Nanobody design against a Providencia phage small terminase subunit

The target is the small terminase subunit of a phage from Providencia, possibly just one domain of it. The site combines a helical surface with a loop near the end of the chain.

Target sequence: MADEVFTRTLVWHIDAGLYTEALHMAEYAIQFNLPLPDNYNRTLATVLVDEICDWSLAVKASGKEDEVTASLDDLLKLERITAQSDMPDGARAKLYKVIGLTLKNDDKQQTLALEYLQKAILIDKDIGVKKELNSYYGQCVSKKTKRLKNSNNRVAPACHGGTAIIKG

Starting nanobody (VHH): QVKLEESGGGLVQAGGSLRLSCAASGSIDSINSTGWFRQAPGKEREFVADIVIIIDQTYYADSVKGRFTIYRDNYKNTVYLQMNSLKPEDTAVYYCNAELLLSEEEYWGQGTQVTVSS

The two are predicted to dock like this:
Amino acid sequence: MADEVFTRTLVWHIDAGLYTEALHMAEYAIQFNLPLPDNYNRTLATVLVDEICDWSLAVKASGKEDEVTASLDDLLKLERITAQSDMPDGARAKLYKVIGLTLKNDDKQQTLALEYLQKAILIDKDIGVKKELNSYYGQCVSKKTKRLKNSNNRVAPACHGGTAIIKG
Amino acid sequence: QVKLEESGGGLVQAGGSLRLSCAASGSIDSINSTGWFRQAPGKEREFVADIVIIIDQTYYADSVKGRFTIYRDNYKNTVYLQMNSLKPEDTAVYYCNAELLLSEEEYWGQGTQVTVSS
């Protein structure tokens, strides 16, 4: 009874766009395995990922710049608190996709963005990140050509994740 | 651990064709890209072509576009470089390179000599 009130309030915070508070509540709810209200067909972790990420993707697709979506910090927290949760591959890949697309907007985080986009397509080939990955790999090929022209045997930054790619 | 073995190099007249092979063995499940680089005498090693597995996409240096084709044999874990319309400027040692997914690791072959005569 109190547990259902807690998880119902959690869902309301997500609907209201109050993601930071919702994720604070979600960490508790996942840790203590609190039930969802009304016998949802999905686990709490899956519901959180679907609701938060579907809204982020919808806003990106519509181009509505004034809509509130989960911040990078909130998305990374969502990943952390759901890391051990069971969820469908499509939902997990969707979370990685949204994190990767969000990181893409930060010039300092391009290597991490590539890593998340790679994680997404590894678990769901149809998640829809090939265009973004192609952009990264195309830029990486250009940098390889310039770098190898001036130097060989340097510790090579991986174009495919892991090591930071040097801008410029 | 990944091992790369190149083959298919040799001597060919200008306008001719060669096909290079790069066979990968060992812990190959993590390979995300395989490509070719070349080094001519007195020059730095330069990019030739690359194939990225997870997006099934190829990339070429401008100097070889339209003449060279990179492709993969899914059954043999082998990447090929078909080189057509060869020019004396294509003379070089050709090296196979593989990069792993989600890793810093890359691997190189020993190289195969391609010599294009006038």

Numbering runs sequentially along each chain, with no antibody scheme. The helical part of the site lies between target E115 and T145, and the loop covers H160 to I166. All structures and binding effects described here come from computer prediction, not from laboratory measurement. Substitutions are always in the binder, and each trial is built on and compared with the running best, at first the starting design.

Trial 1 combines S33Y in CDR1 with L102Y in CDR3. S33 hydrogen-bonds to target H160, and L102 rests against target E115, Q118 and K119. The pair is expected to hurt binding. The variant cannot be placed reliably on the target. A tyrosine may be too bulky for the spot beside H160, but either change could be responsible.

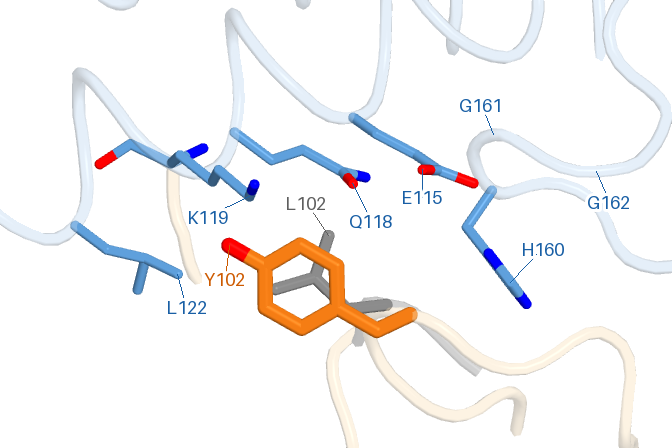
L102Y near target E115, Q118 and K119, with the old side chain in gray, the new one in orange and target residues in blue. Only one of the repeated predictions is pictured each time, with dashes for its possible hydrogen bonds; the description keeps to bonds found in a majority of the models.

Trial 2 makes I54K in CDR2 and N97H in CDR3. I54 lies against target I121 and Y137, while N97 has no lasting contact. These changes are expected to hurt badly, and no dependable binding mode emerges. Pushing a charged lysine onto a nonpolar patch is the likelier cause, although N97H could disturb CDR3 itself.

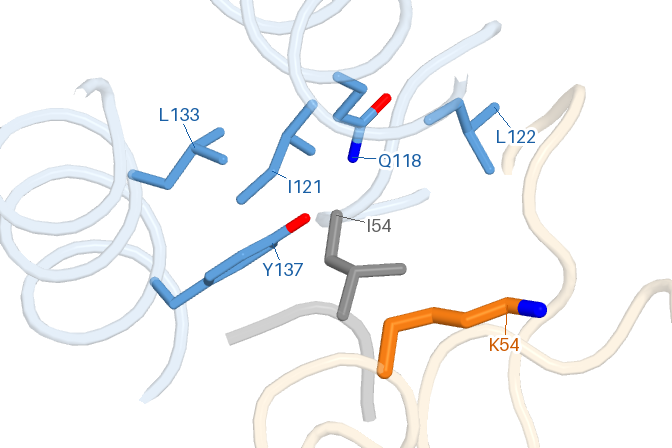
I54K, laid onto the earlier design's pose, with target I121, L122 and Y137.

Trial 3 pairs N32L in CDR1 with I55V in CDR2. N32 hydrogen-bonds to target Y137 and touches H160, and I55 sits among target K130, L133, N134 and Y137. The result is expected to hurt a great deal. The modelled placement is uncertain, but leucine cannot make the side-chain hydrogen bond and valine fills less space, so both may contribute.

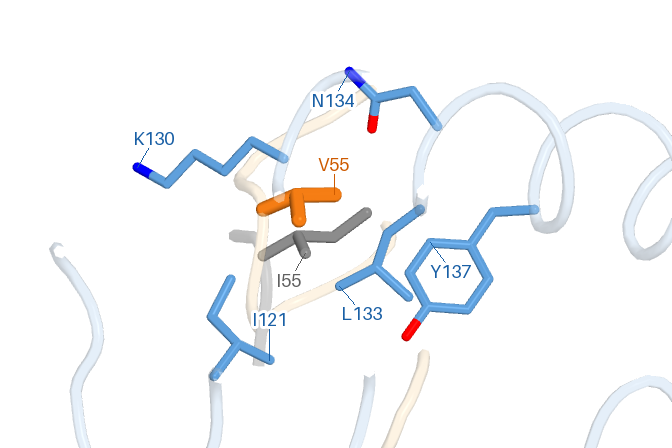
I55V beside target K130, L133, N134 and Y137.

Trial 4 changes CDR3 with E99Y and L102G. E99 forms a salt bridge with target K144 and a hydrogen bond with H160, and L102 covers target E115, Q118 and K119. Together they are expected to make little difference. Y99 leans on target V155 and H160 and hydrogen-bonds to the V155 backbone, while G102 only grazes the target loop at G161 to T163. The tyrosine's contacts may offset what is lost.

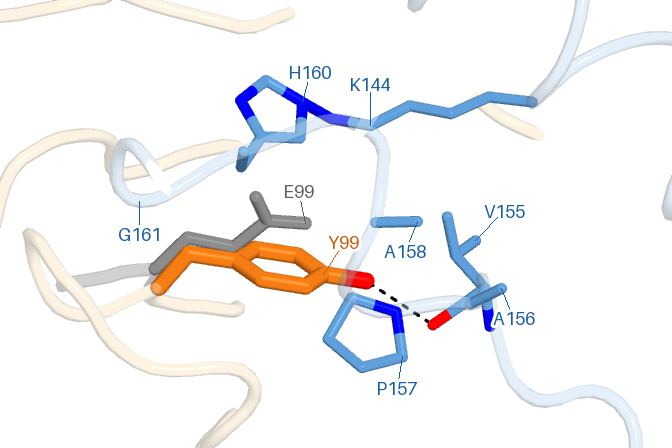
E99Y with target K144, V155 and H160.

In trial 5, the substitutions are Q57E in CDR2 and L102I in CDR3. Q57 touches target N134, and L102 again starts against target E115, Q118 and K119. This combination is expected to hurt. With no trustworthy model of the complex, the effect of the added charge cannot be separated from that of isoleucine's different branching.

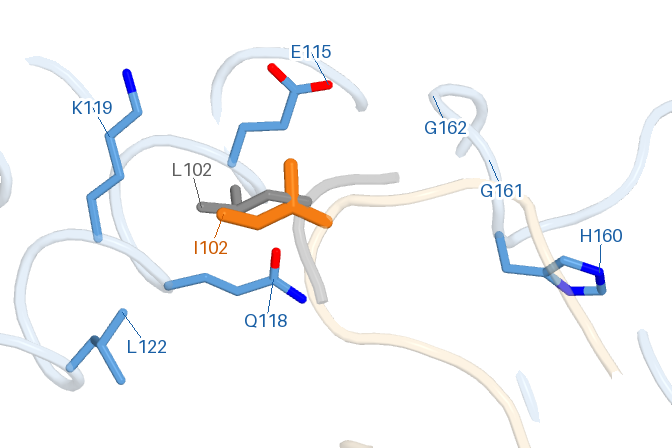
L102I next to target E115, Q118, K119 and L122.

Trial 6 tries E99R and L102F, replacing the glutamate that pairs with target K144 and H160 and the leucine on target E115, Q118 and K119. The two are expected to help, and both are carried forward in a new running best. The binder shifts, and its I54 leaves target Y137. R99 lies along target A164 and I165, while F102 keeps the leucine's contacts and adds target L122. The ring plausibly covers more nonpolar surface, and the K144 salt bridge appears dispensable, but neither substitution can be credited alone.

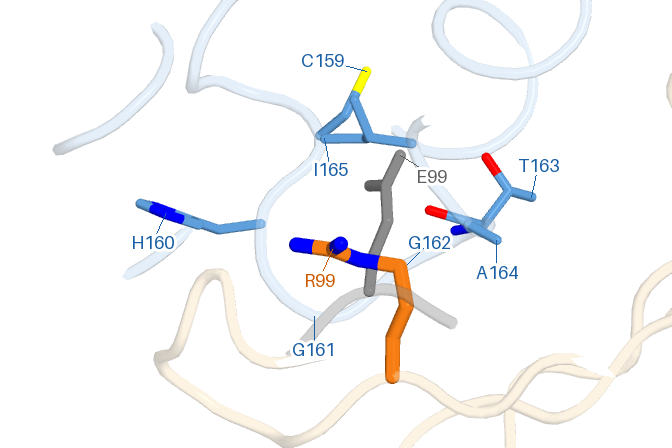
E99R by the target loop, including H160, A164 and I165.

Trial 7 alters CDR2 with I54L and Y59F. I54 now touches target Q118 and I121, while Y59 hydrogen-bonds to target N134 and rests on Y137, G138 and V141. The pair is expected to hurt. In a shifted pose, L54 also reaches target L122, and F59 keeps the ring contacts without the hydrogen bond. That lost bond or leucine's different shape could matter, but the contacts do not settle the cause.

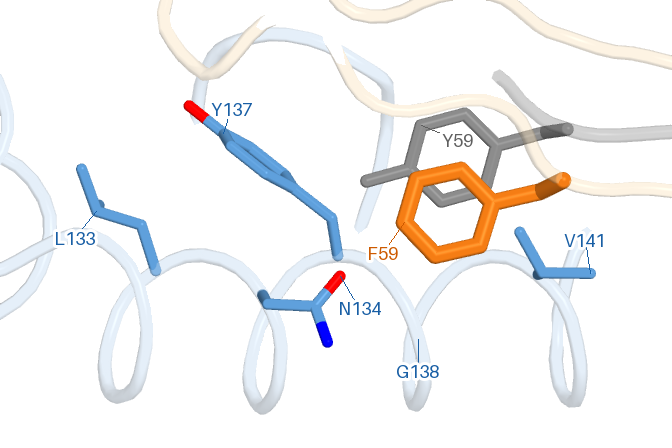
Y59F with target N134, Y137, G138 and V141.

Trial 8 introduces Y59D and, in CDR3, L100G. Y59 has its hydrogen bond to target N134 and its ring on Y137, G138 and V141, whereas L100 only brushes target G161. These substitutions are expected to hurt severely. No reliable complex is predicted. A short, charged aspartate is probably a poor cover for that largely nonpolar surface, and glycine may also loosen CDR3.

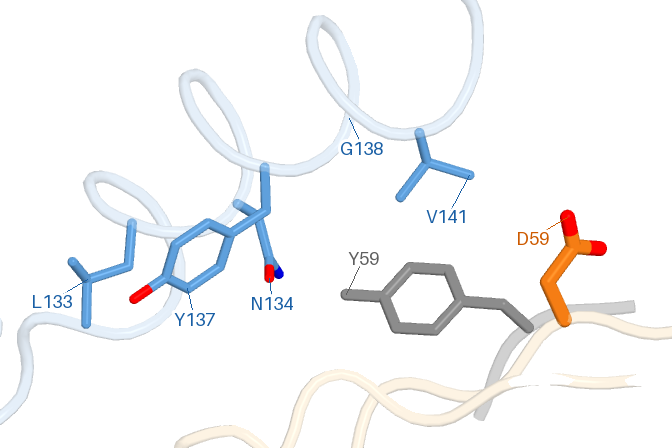
Y59D facing target N134, Y137, G138 and V141.

Trial 9 takes the same residues, the tyrosine on the target helix and the leucine near target G161, and makes Y59E and L100I. This too is expected to hurt severely, and the binder's position is again unresolved. Since the change at 100 is milder this time, suspicion falls mainly on exchanging the ring at 59 for an acid.

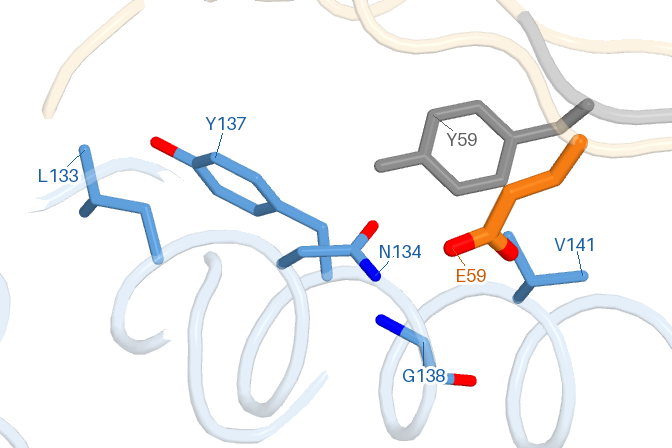
Y59E facing target N134, Y137, G138 and V141.

Trial 10 combines D50E in CDR2 with L100H. D50 touches target T163 and hydrogen-bonds to its backbone, and L100 is at the fringe of the site near target G161. Binding is expected to stay about the same, so neither is kept. The pose moves, E50 forms a salt bridge with target K144, and H100 skims target H160. One polar contact seems simply to replace another.

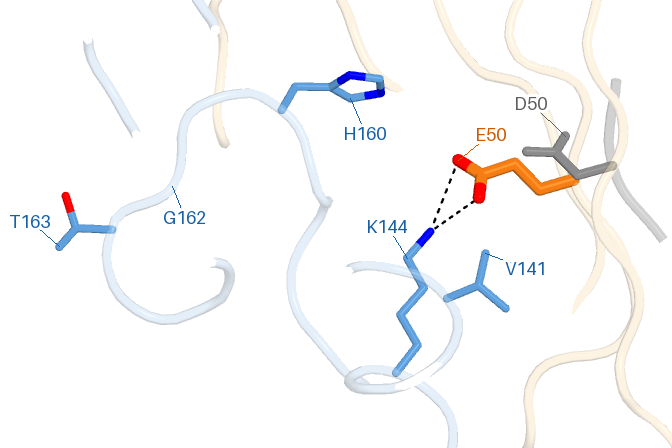
D50E with target K144 and T163.

Trial 11 makes Q57D and, in CDR3, E104S. Q57 touches target N134, while E104 lies against target H160 and forms a salt bridge with K167. The changes are expected to hurt. The binder shifts, D57 makes only glancing contact with target K130 and N134, and S104 holds no lasting contact. Both shorter side chains give up interactions with little in return, which may explain the decline.

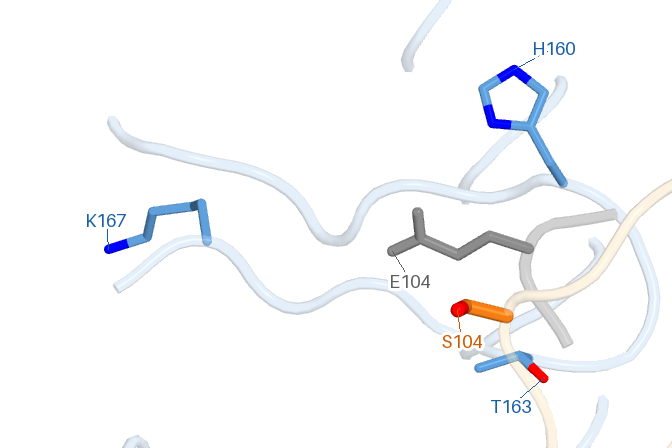
E104S with target H160, T163 and K167.

Trial 12 pairs N32D with R99P. N32 now hydrogen-bonds to target Y137 and the G161 backbone, and R99 lies along target A164 and I165. This pair is expected to help, and the variant becomes the running best. D32 hydrogen-bonds to target Q118 and Y137, and P99 settles against target H160. As the pose shifts, binder F37 meets target K144, while binder Q57 and L101 lose target N134 and L122 respectively. Aspartate is a good hydrogen-bond acceptor and proline may stiffen CDR3, so either could contribute.

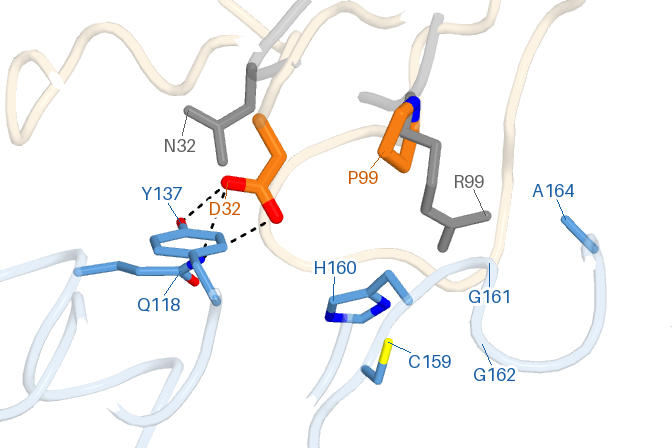
R99P and N32D with target Q118, Y137, H160 and G161.

Trial 13 tests T34I in CDR1 with Y59F. T34 has no persistent target contact, and Y59 still hydrogen-bonds to target N134 while covering Y137, G138 and V141. The two are expected to help, and both join the running best. I34 also stays off the target, and F59 retains the ring contacts. Elsewhere, binder L101 regains target L122 and binder E106 hydrogen-bonds to the target T163 backbone. I34 may act indirectly on the binder's loops. Y59F was also part of trial 7, so its effect seems to depend on the accompanying changes.

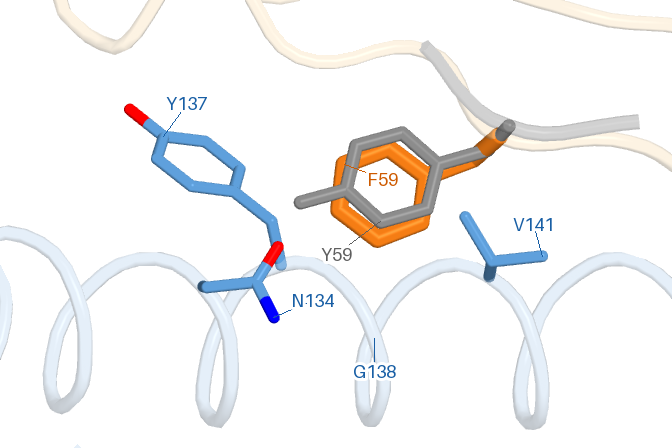
Y59F beside target N134, Y137, G138 and V141.

Trial 14 makes D32G and I55V. D32 hydrogen-bonds to target Y137, and I55 is nestled among target K130, L133, N134 and Y137. A large loss is predicted: the pair is expected to hurt badly. G32 only brushes target G161 and G162, and V55 keeps just L133 and Y137. The pose changes, bringing binder S33 to target G162 and taking binder P99 away from H160 and G161. As in trial 3, a weaker grip around Y137 is a plausible cause, with the blame undivided between the two positions.

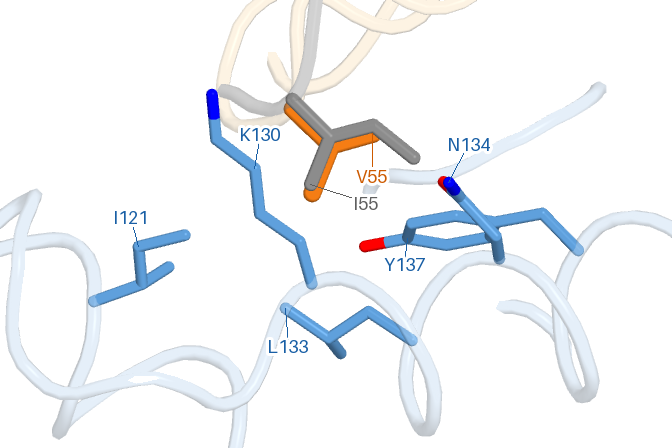
I55V with target K130, L133, N134 and Y137.

Trial 15 combines F59P with L101I in CDR3. F59 covers target Y137, G138 and V141, and L101 touches target Q118 and L122. These are expected to hurt greatly, and the complex cannot be modelled with confidence. Proline removes the aromatic ring and may distort the binder's backbone, while isoleucine may fit less well at 101.

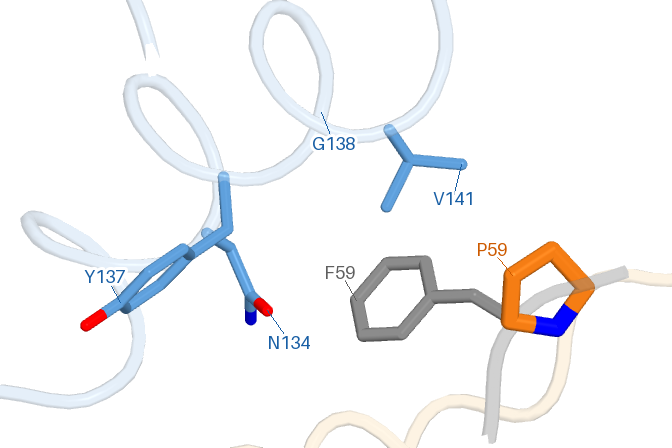
F59P opposite target N134, Y137, G138 and V141.

The best design overall comes from trial 13 and differs from the start by N32D, T34I, Y59F, E99P and L102F. It is predicted to bind far better than the start, with a confidently modelled interface.

Final sequence: QVKLEESGGGLVQAGGSLRLSCAASGSIDSIDSIGWFRQAPGKEREFVADIVIIIDQTFYADSVKGRFTIYRDNYKNTVYLQMNSLKPEDTAVYYCNAPLLFSEEEYWGQGTQVTVSS

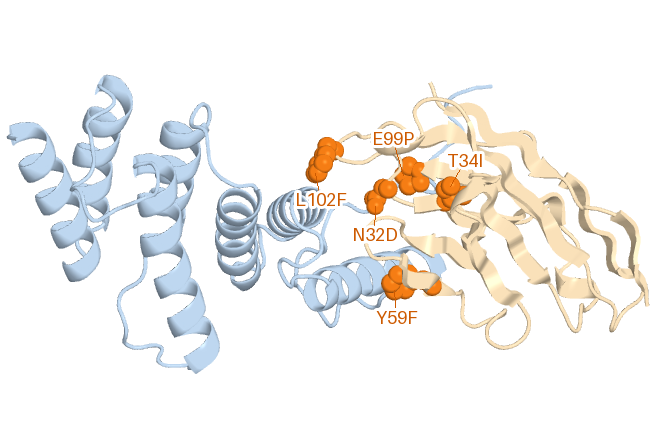
The whole final complex, with the target in pale blue, the binder in pale orange and side chains that differ from the start as orange spheres.

The predictions favor a binder that covers the target helices with nonpolar side chains. Binder I54, L101 and F102 gather around target Q118 and L122, while V52, I55 and an aromatic ring at 59 surround target Y137. Framework F47 continues the cover over target V141, K144 and T145. The ring at 59 appears to matter more than its hydroxyl, and position 32 favors a hydrogen-bonding partner for Y137, here aspartate. On the target loop, binder P99 fits against H160 and G161, while R45, S103 and E106 supply hydrogen bonds. A salt bridge to target K144 appears optional.

Since every substitution was tried in a pair, the warnings are inferences. The predictions disfavor acids or proline at 59, lysine at 54, and shortening I55 while removing the polar side chain at 32. Acids at 57 and the loss of E104 also appear only in designs predicted to bind less well.